The target is a putative RNA-directed DNA polymerase from the transposon X-element of Trichonephila, possibly a single domain of it: MDIDILKAKRKSLRAAFSMGCNGISNRIETETLGNNEVNALYKQLQNKFSLLETTQEEISDLLLMSDELKNTYLEDFSKAEEYLDKFCQICSLLEAS

The starting design is a 63-residue minibinder: NDGIKTPEEADDEIKKIRAKKREYTRLMRDGSGMSKEEIQAILAELRQQTRDVLKIYLKLAAQ

Co-folded model of the target and the binder:
């Protein structure tokens, strides 16, 4: 798959993931959540993050295989790790709620 | 380091670290007897391992 198409897909997946994170943060701050609802939010967030991870791995593989693009790998990796950090942050908030 | 001598070996190591990250990311929800703090510490270590392998990769590719 073309890297520009993958980057467009990643942009959409990152937006959906970020919206999911913001929604969970807002609900935790304004509501008391039951166990079944916490588990549903986990599942929804994990599904969004899993789709993002798959697309990110495809992009990362293309960057490493390209003599032209491999020098951009470290910046791209650092940005992707911000989304992993956010995923972990929201999971911890859900557990503590 | 683990004796990484070629760019191909570095790529293989990155893929192994990636598989471990997926495993520990799943455990953030499913539980394993590990706390989320322990899982986060492992994920941070895997991040550092990736950075270290990439430094080796870039040195090898520059030669």
């Amino acid at each position: 798959m073309d890297i520009d198409i993958l980057k467009a897909k990643r942009k959409s997946l990152r937006a959906a993931f970020s919206m999911g994170c913001n929604g969970i943060s807002n609900r935790i701050e304004t509501e008391t959540l039951g166990n079944n609802e916490v588990n549903a939010l986990y599942k929804q967030l994990q599904n969004k993050f899993s789709l993002l991870e798959t697309t990110q791995e495809e992009i990362s593989d293309l960057l490493l295989m390209s003599d032209e693009l491999k020098n951009t790998y470290l910046e791209d990796f650092s940005k992707a790790e911000e989304y992993l950090d956010k995923f972990c942050q929201i999971c911890s908030l859900l557990e503590a709620s | 380091n683990d004796g990484i001598k070629t760019p191909e070996e570095a790529d293989d190591e990155i893929k192994k670290i990636r598989a471990k990250k997926r495993e520990y990311t799943r455990l953030m929800r499913d539980g394993s007897g590990m706390s989320k703090e322990e899982i986060q510490a492992i994920l941070a270590e895997l991040r550092q391992q990736t950075r270290d392998v990439l430094k080796i990769y870039l040195k090898l590719a520059a030669q």

The site is a helical surface where the target presents acidic residues, including E53, E57, D61 and E81, alongside nonpolar and aromatic ones such as F49, L74, F77 and F87. Two binder helices lie against it. All structures and binding outcomes here are predictions from modeling, with nothing measured. Each design makes one change to the parent sequence, meaning the best design so far.

Would a design with T to Y at position 25 outcompete the parent sequence for the target? In the binder's first helix, T25 rests against the target's F49 and F87.

Result: No, it is predicted to lose. No reliable binding pose emerges, perhaps because a tyrosine ring is too large for the space threonine fills.

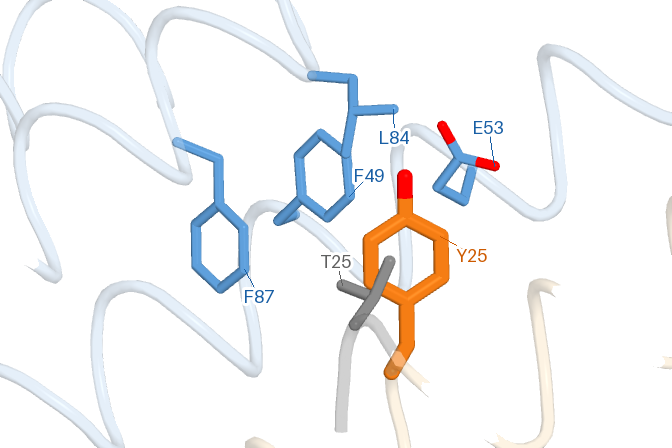
T to Y at position 25, with the old side chain gray, the new one orange, and target residues F49, E53, L84 and F87 blue. The close-ups each come from a single predicted structure, whose polar contacts are dashed; only those that persist from model to model count as bonds in the text.

On the second helix, binder Q40 touches target C88 and hydrogen-bonds to S92. Is it true or false that Q to H at position 40 weakens binding?

Result: True, the design is expected to bind less well. Its placement is uncertain, but a rigid histidine ring may be unable to reproduce glutamine's contacts.

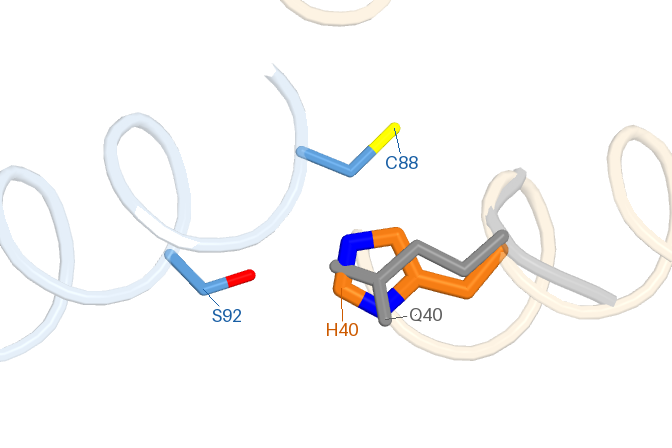
Q to H at position 40, overlaid on the parent's pose beside target C88 and S92.

What is the verdict on R to L at position 22? Binder R22 lies against target E53, forms salt bridges with E53 and E57, and hydrogen-bonds to T54.

Result: Unfavorable, with weaker predicted binding and no dependable pose. Leucine offers neither charge nor side-chain hydrogen bonds, which probably leaves this acidic patch without a partner.

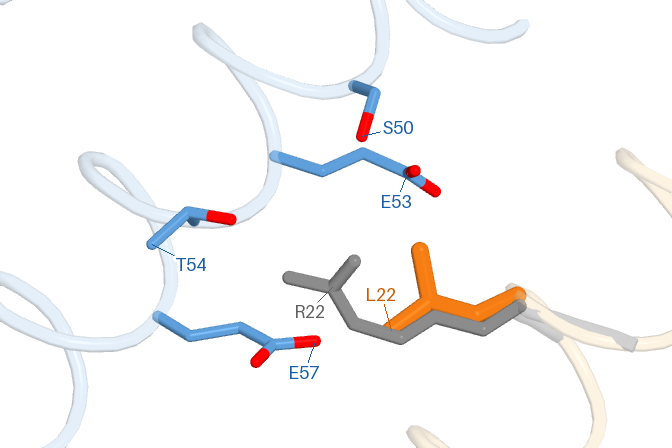
R to L at position 22, overlaid on the parent's pose near target E53, T54 and E57.

Binder M28 nestles against target F87, C88 and C91. How would you describe the impact of M to L at position 28?

Result: Negative, according to the prediction, and the binder's position becomes unclear. Both residues are nonpolar, so shape is the likely issue: branched leucine may not fit where flexible methionine does.

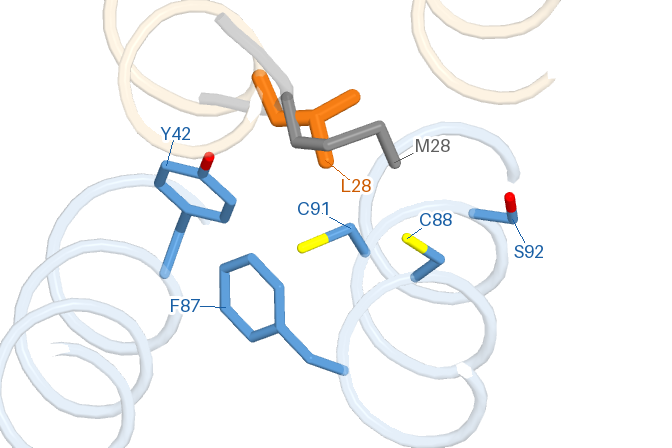
M to L at position 28, with target F87, C88 and C91.

Would M to Y at position 28, replacing that same methionine beside target F87, C88 and C91, make the design bind any differently?

Result: No, predicted binding is essentially unchanged. The binder adopts a different pose, however, with Y28 against target L64 and K70, so the tie does not show that tyrosine fits methionine's place. The parent sequence keeps M28.

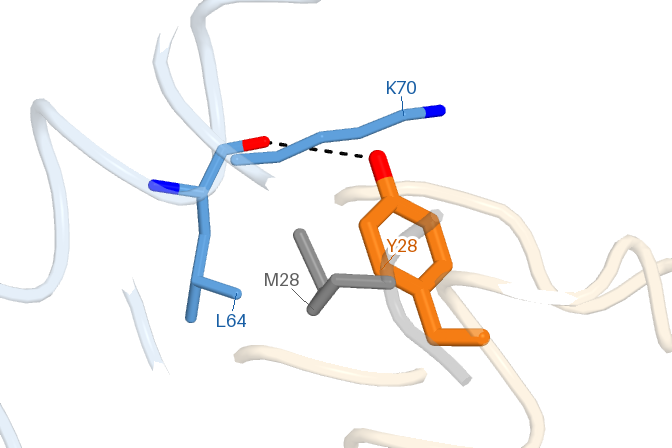
M to Y at position 28 near target L64 and K70, with the parent laid onto the variant's pose.

Binder R29 leans on target Y42. Would a design with R to L at position 29 outcompete the parent sequence?

Result: No, it is expected to lose. There is no trustworthy pose to explain why, though leucine's shape may suit this spot poorly.

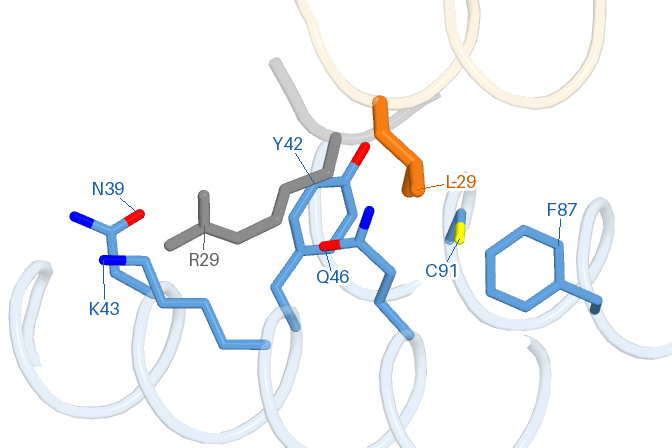
R to L at position 29, with target Y42, Q46 and F87.

Is it true or false that R to N at position 29, again replacing the arginine on target Y42, weakens binding?

Result: True, modeled binding is weaker, and the arrangement of the complex is uncertain. A short polar amide may be a poor partner for the aromatic ring.

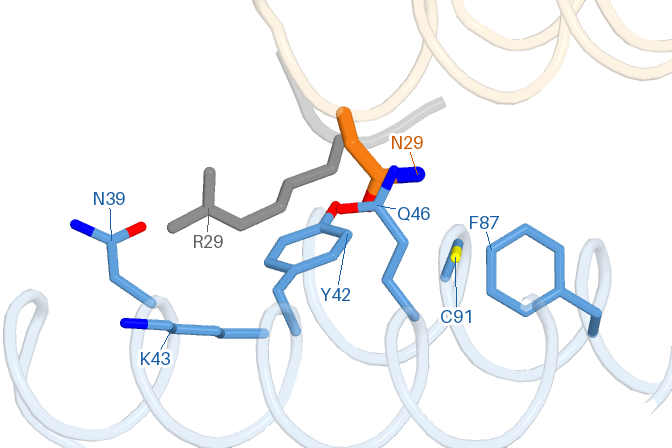
R to N at position 29, overlaid on the parent's pose near target Y42, Q46 and F87.

Binder R18 runs along target E57 and forms a salt bridge with D61. What is the verdict on R to Y at position 18?

Result: Unfavorable, as computed binding weakens. The design finds no convincing pose, plausibly because neutral tyrosine cannot replace the charge pairing.

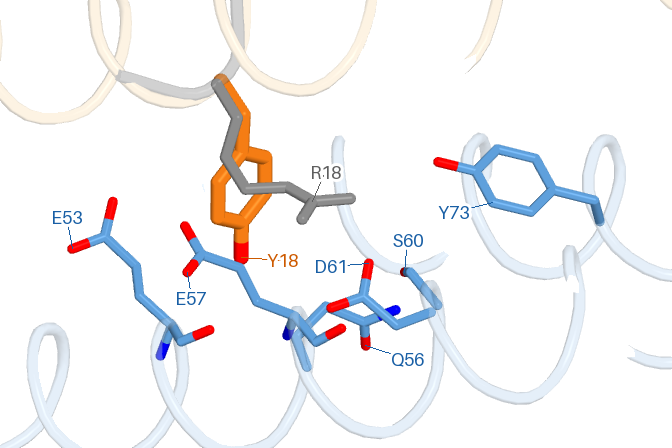
R to Y at position 18, overlaid on the parent's pose near target E57, S60 and D61.

How would you describe the impact of R to V at position 29? The parent sequence still has arginine there, against target Y42.

Result: Strongly positive, with far better predicted binding. V29 keeps the contact with target Y42 and adds Q46 and F87. Compact and branched close to the backbone, valine seems to fit this largely aromatic niche in a way that leucine and asparagine do not. This design becomes the parent sequence.

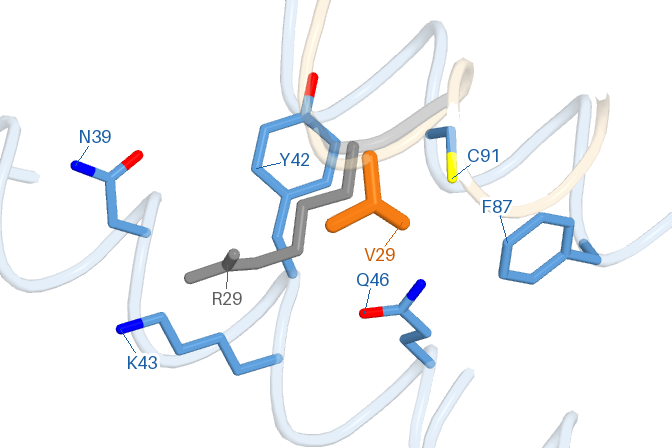
R to V at position 29, with target Y42, Q46 and F87.

Would R to N at position 18 make the design bind any differently from this new parent sequence? Binder R18 still touches target E57 and pairs with D61.

Result: Yes, it is predicted to bind far more weakly, with no settled pose. Asparagine and tyrosine both have polar groups, so arginine's charge and reach are probably what count.

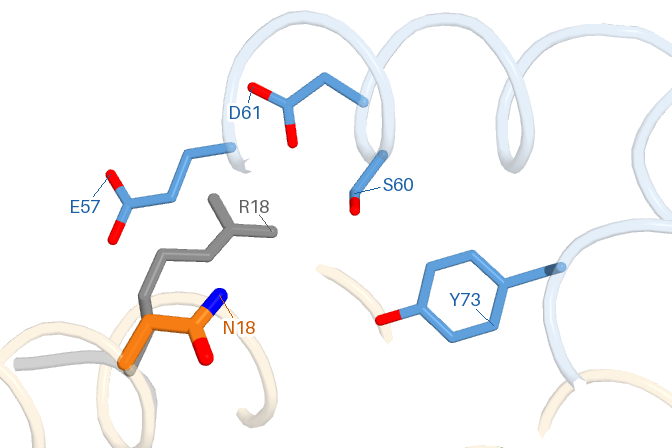
R to N at position 18, with target E57, S60, D61 and Y73.

Binder V29 sits among target Y42, Q46 and F87. Would a design with V to F at position 29 outcompete the parent sequence?

Result: No, it is expected to lose by a wide margin, and it cannot be placed reliably. Phenylalanine likely overfills the niche; as with leucine, being nonpolar appears insufficient.

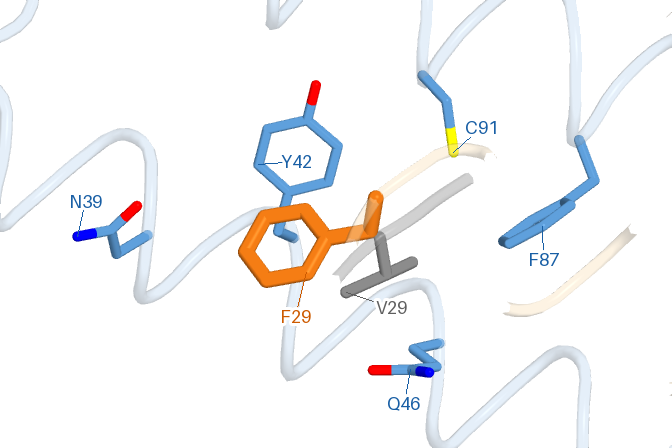
V to F at position 29, with target Y42, Q46 and F87.

Is it true or false that R to E at position 22 weakens binding? Binder R22 bridges to target E53 and E57 and hydrogen-bonds to T54.

Result: True, predicted binding is far weaker, and no clear pose remains. Glutamate would face two acidic residues and probably repel them. Together with the leucine design, this suggests a need for positive charge.

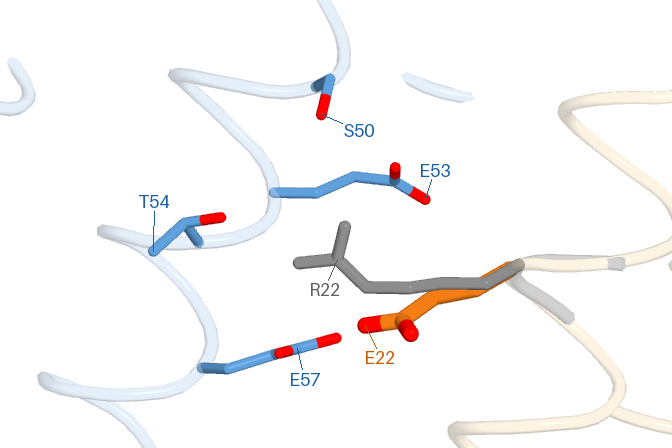
R to E at position 22, overlaid on the parent's pose near target E53, T54 and E57.

Near the end of the second helix, binder A61 only grazes target K70. What is the verdict on A to K at position 61?

Result: Very unfavorable, with much weaker computed binding and an uncertain pose. Alanine's slight contact does not explain so large a drop, though repulsion between the two lysines might.

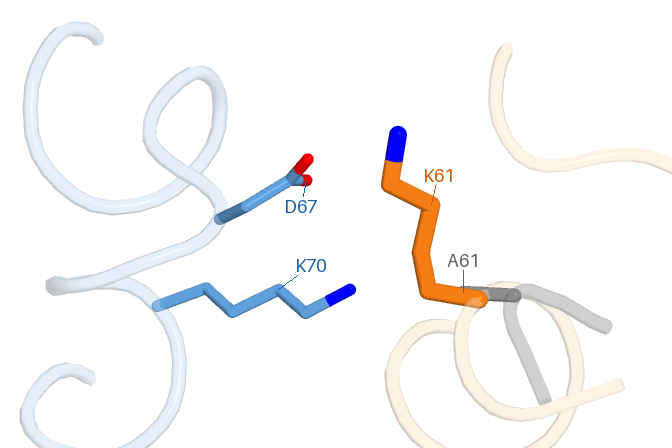
A to K at position 61, with target D67 and K70.

How would you describe the impact of Q to E at position 40, where the binder's glutamine touches target C88 and hydrogen-bonds to S92?

Result: Strongly negative in the prediction. E40 keeps the hydrogen bond but loses the contact with C88, and binder T25 parts from target F49. Since histidine also fares worse, the position seems to prefer a flexible, neutral amide.

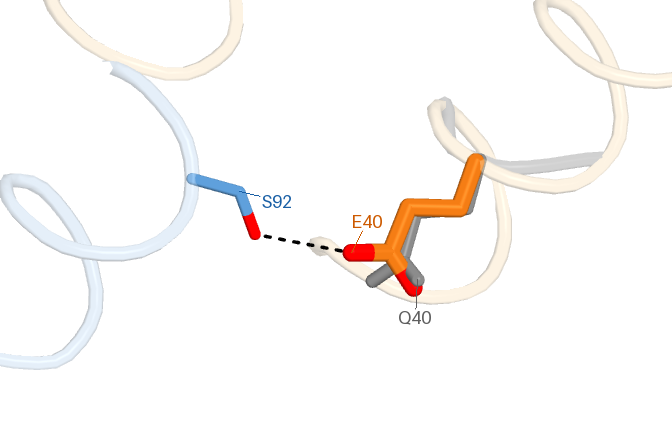
Q to E at position 40 beside target S92, with the parent laid onto the variant's pose.

In the first helix, binder D11 lies close to target D61, another negative charge. Would D to L at position 11 make the design bind any differently?

Result: Yes, it is predicted to bind more strongly. L11 meets target L64, although binder R51 loses contact with target F77. The change probably both relieves repulsion and adds nonpolar packing. L11 joins V29 in the parent sequence.

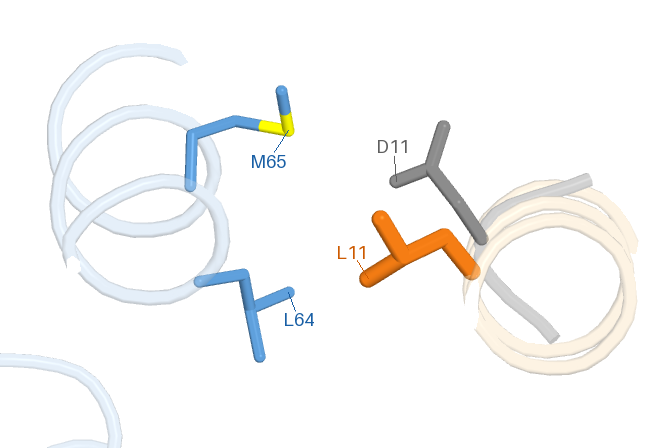
D to L at position 11, with target L64 and M65.

Binder L58 rests against target K70. Would a design with L to E at position 58 outcompete the parent sequence?

Result: No, it is expected to lose heavily. A salt bridge looks possible on paper, but no credible pose supports one. Leucine's packing, perhaps along the lysine's hydrocarbon stem, may be worth more than an exposed charge pair.

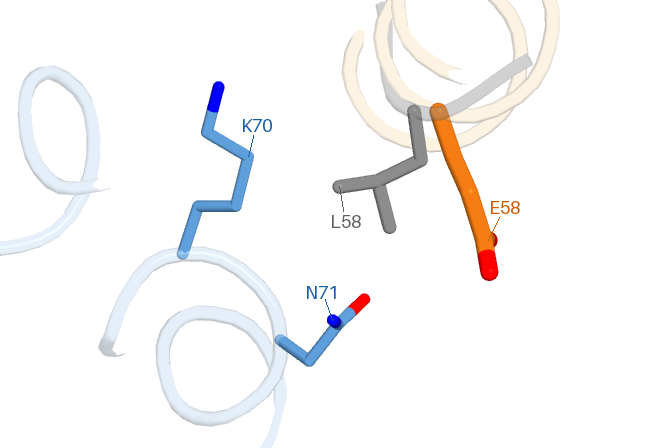
L to E at position 58, overlaid on the parent's pose beside target K70 and N71.

Binder L54 contacts target Y73 and L74. Is it true or false that L to V at position 54 weakens binding?

Result: False, predicted binding improves. V54 retains both contacts, while binder R51 now reaches target L74 and F77, and binder K55 also reaches L74. Binder Y57 gives up a contact with target K70. The smaller side chain may let its neighbors settle closer, and the change is kept.

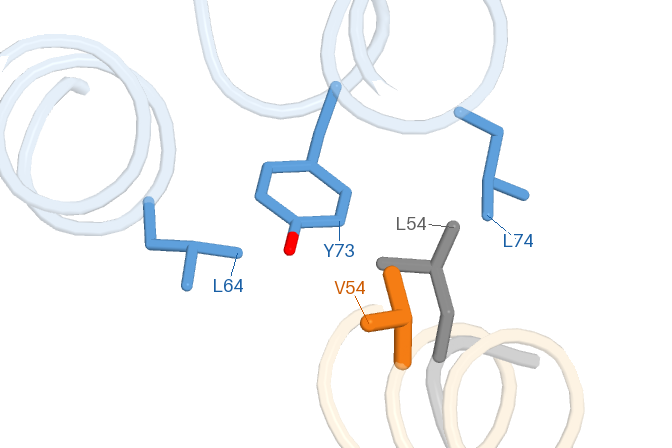
L to V at position 54, with target L64, Y73 and L74.

The best design overall carries L11, V29 and V54, and is predicted to bind far better than the start, with a confidently modeled interface: NDGIKTPEEALDEIKKIRAKKREYTRLMVDGSGMSKEEIQAILAELRQQTRDVVKIYLKLAAQ

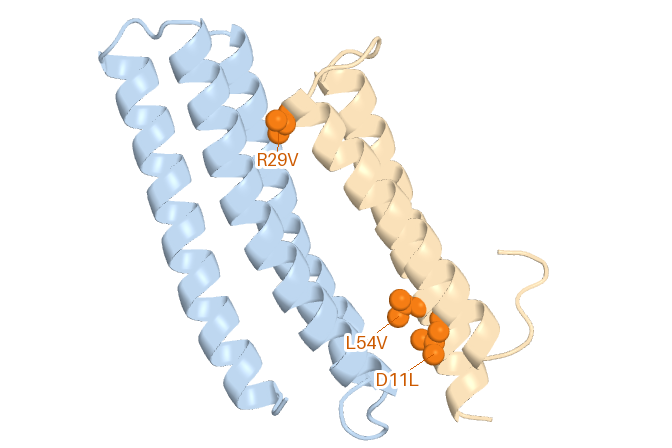
The final complex, with the target pale blue, the binder pale orange, and side chains that differ from the start as orange spheres.

What, then, does this target want from a binder? The predictions favor arginine at binder positions 18 and 22, facing the target's acidic E53, E57 and D61. They favor compact side chains at 25, 29 and 54, namely threonine, valine and valine, against the target's aromatic residues. They also favor methionine at 28, neutral glutamine at 40, and leucines at 11 and 58 for packing against target L64 and K70 respectively. In the modeled complex, binder K21 and R47 add salt bridges to target E81, and binder Y57 hydrogen-bonds to the backbone of target L64, though no change tests these positions.

The predictions argue against removing either positive charge at 18 or 22, putting acidic residues at 11, 22, 40 or 58, placing large rings at 25 or 29, or setting a lysine at 61 beside target K70. Where the surface is nonpolar, they favor matching the side chain's shape to the space over simply adding bulk.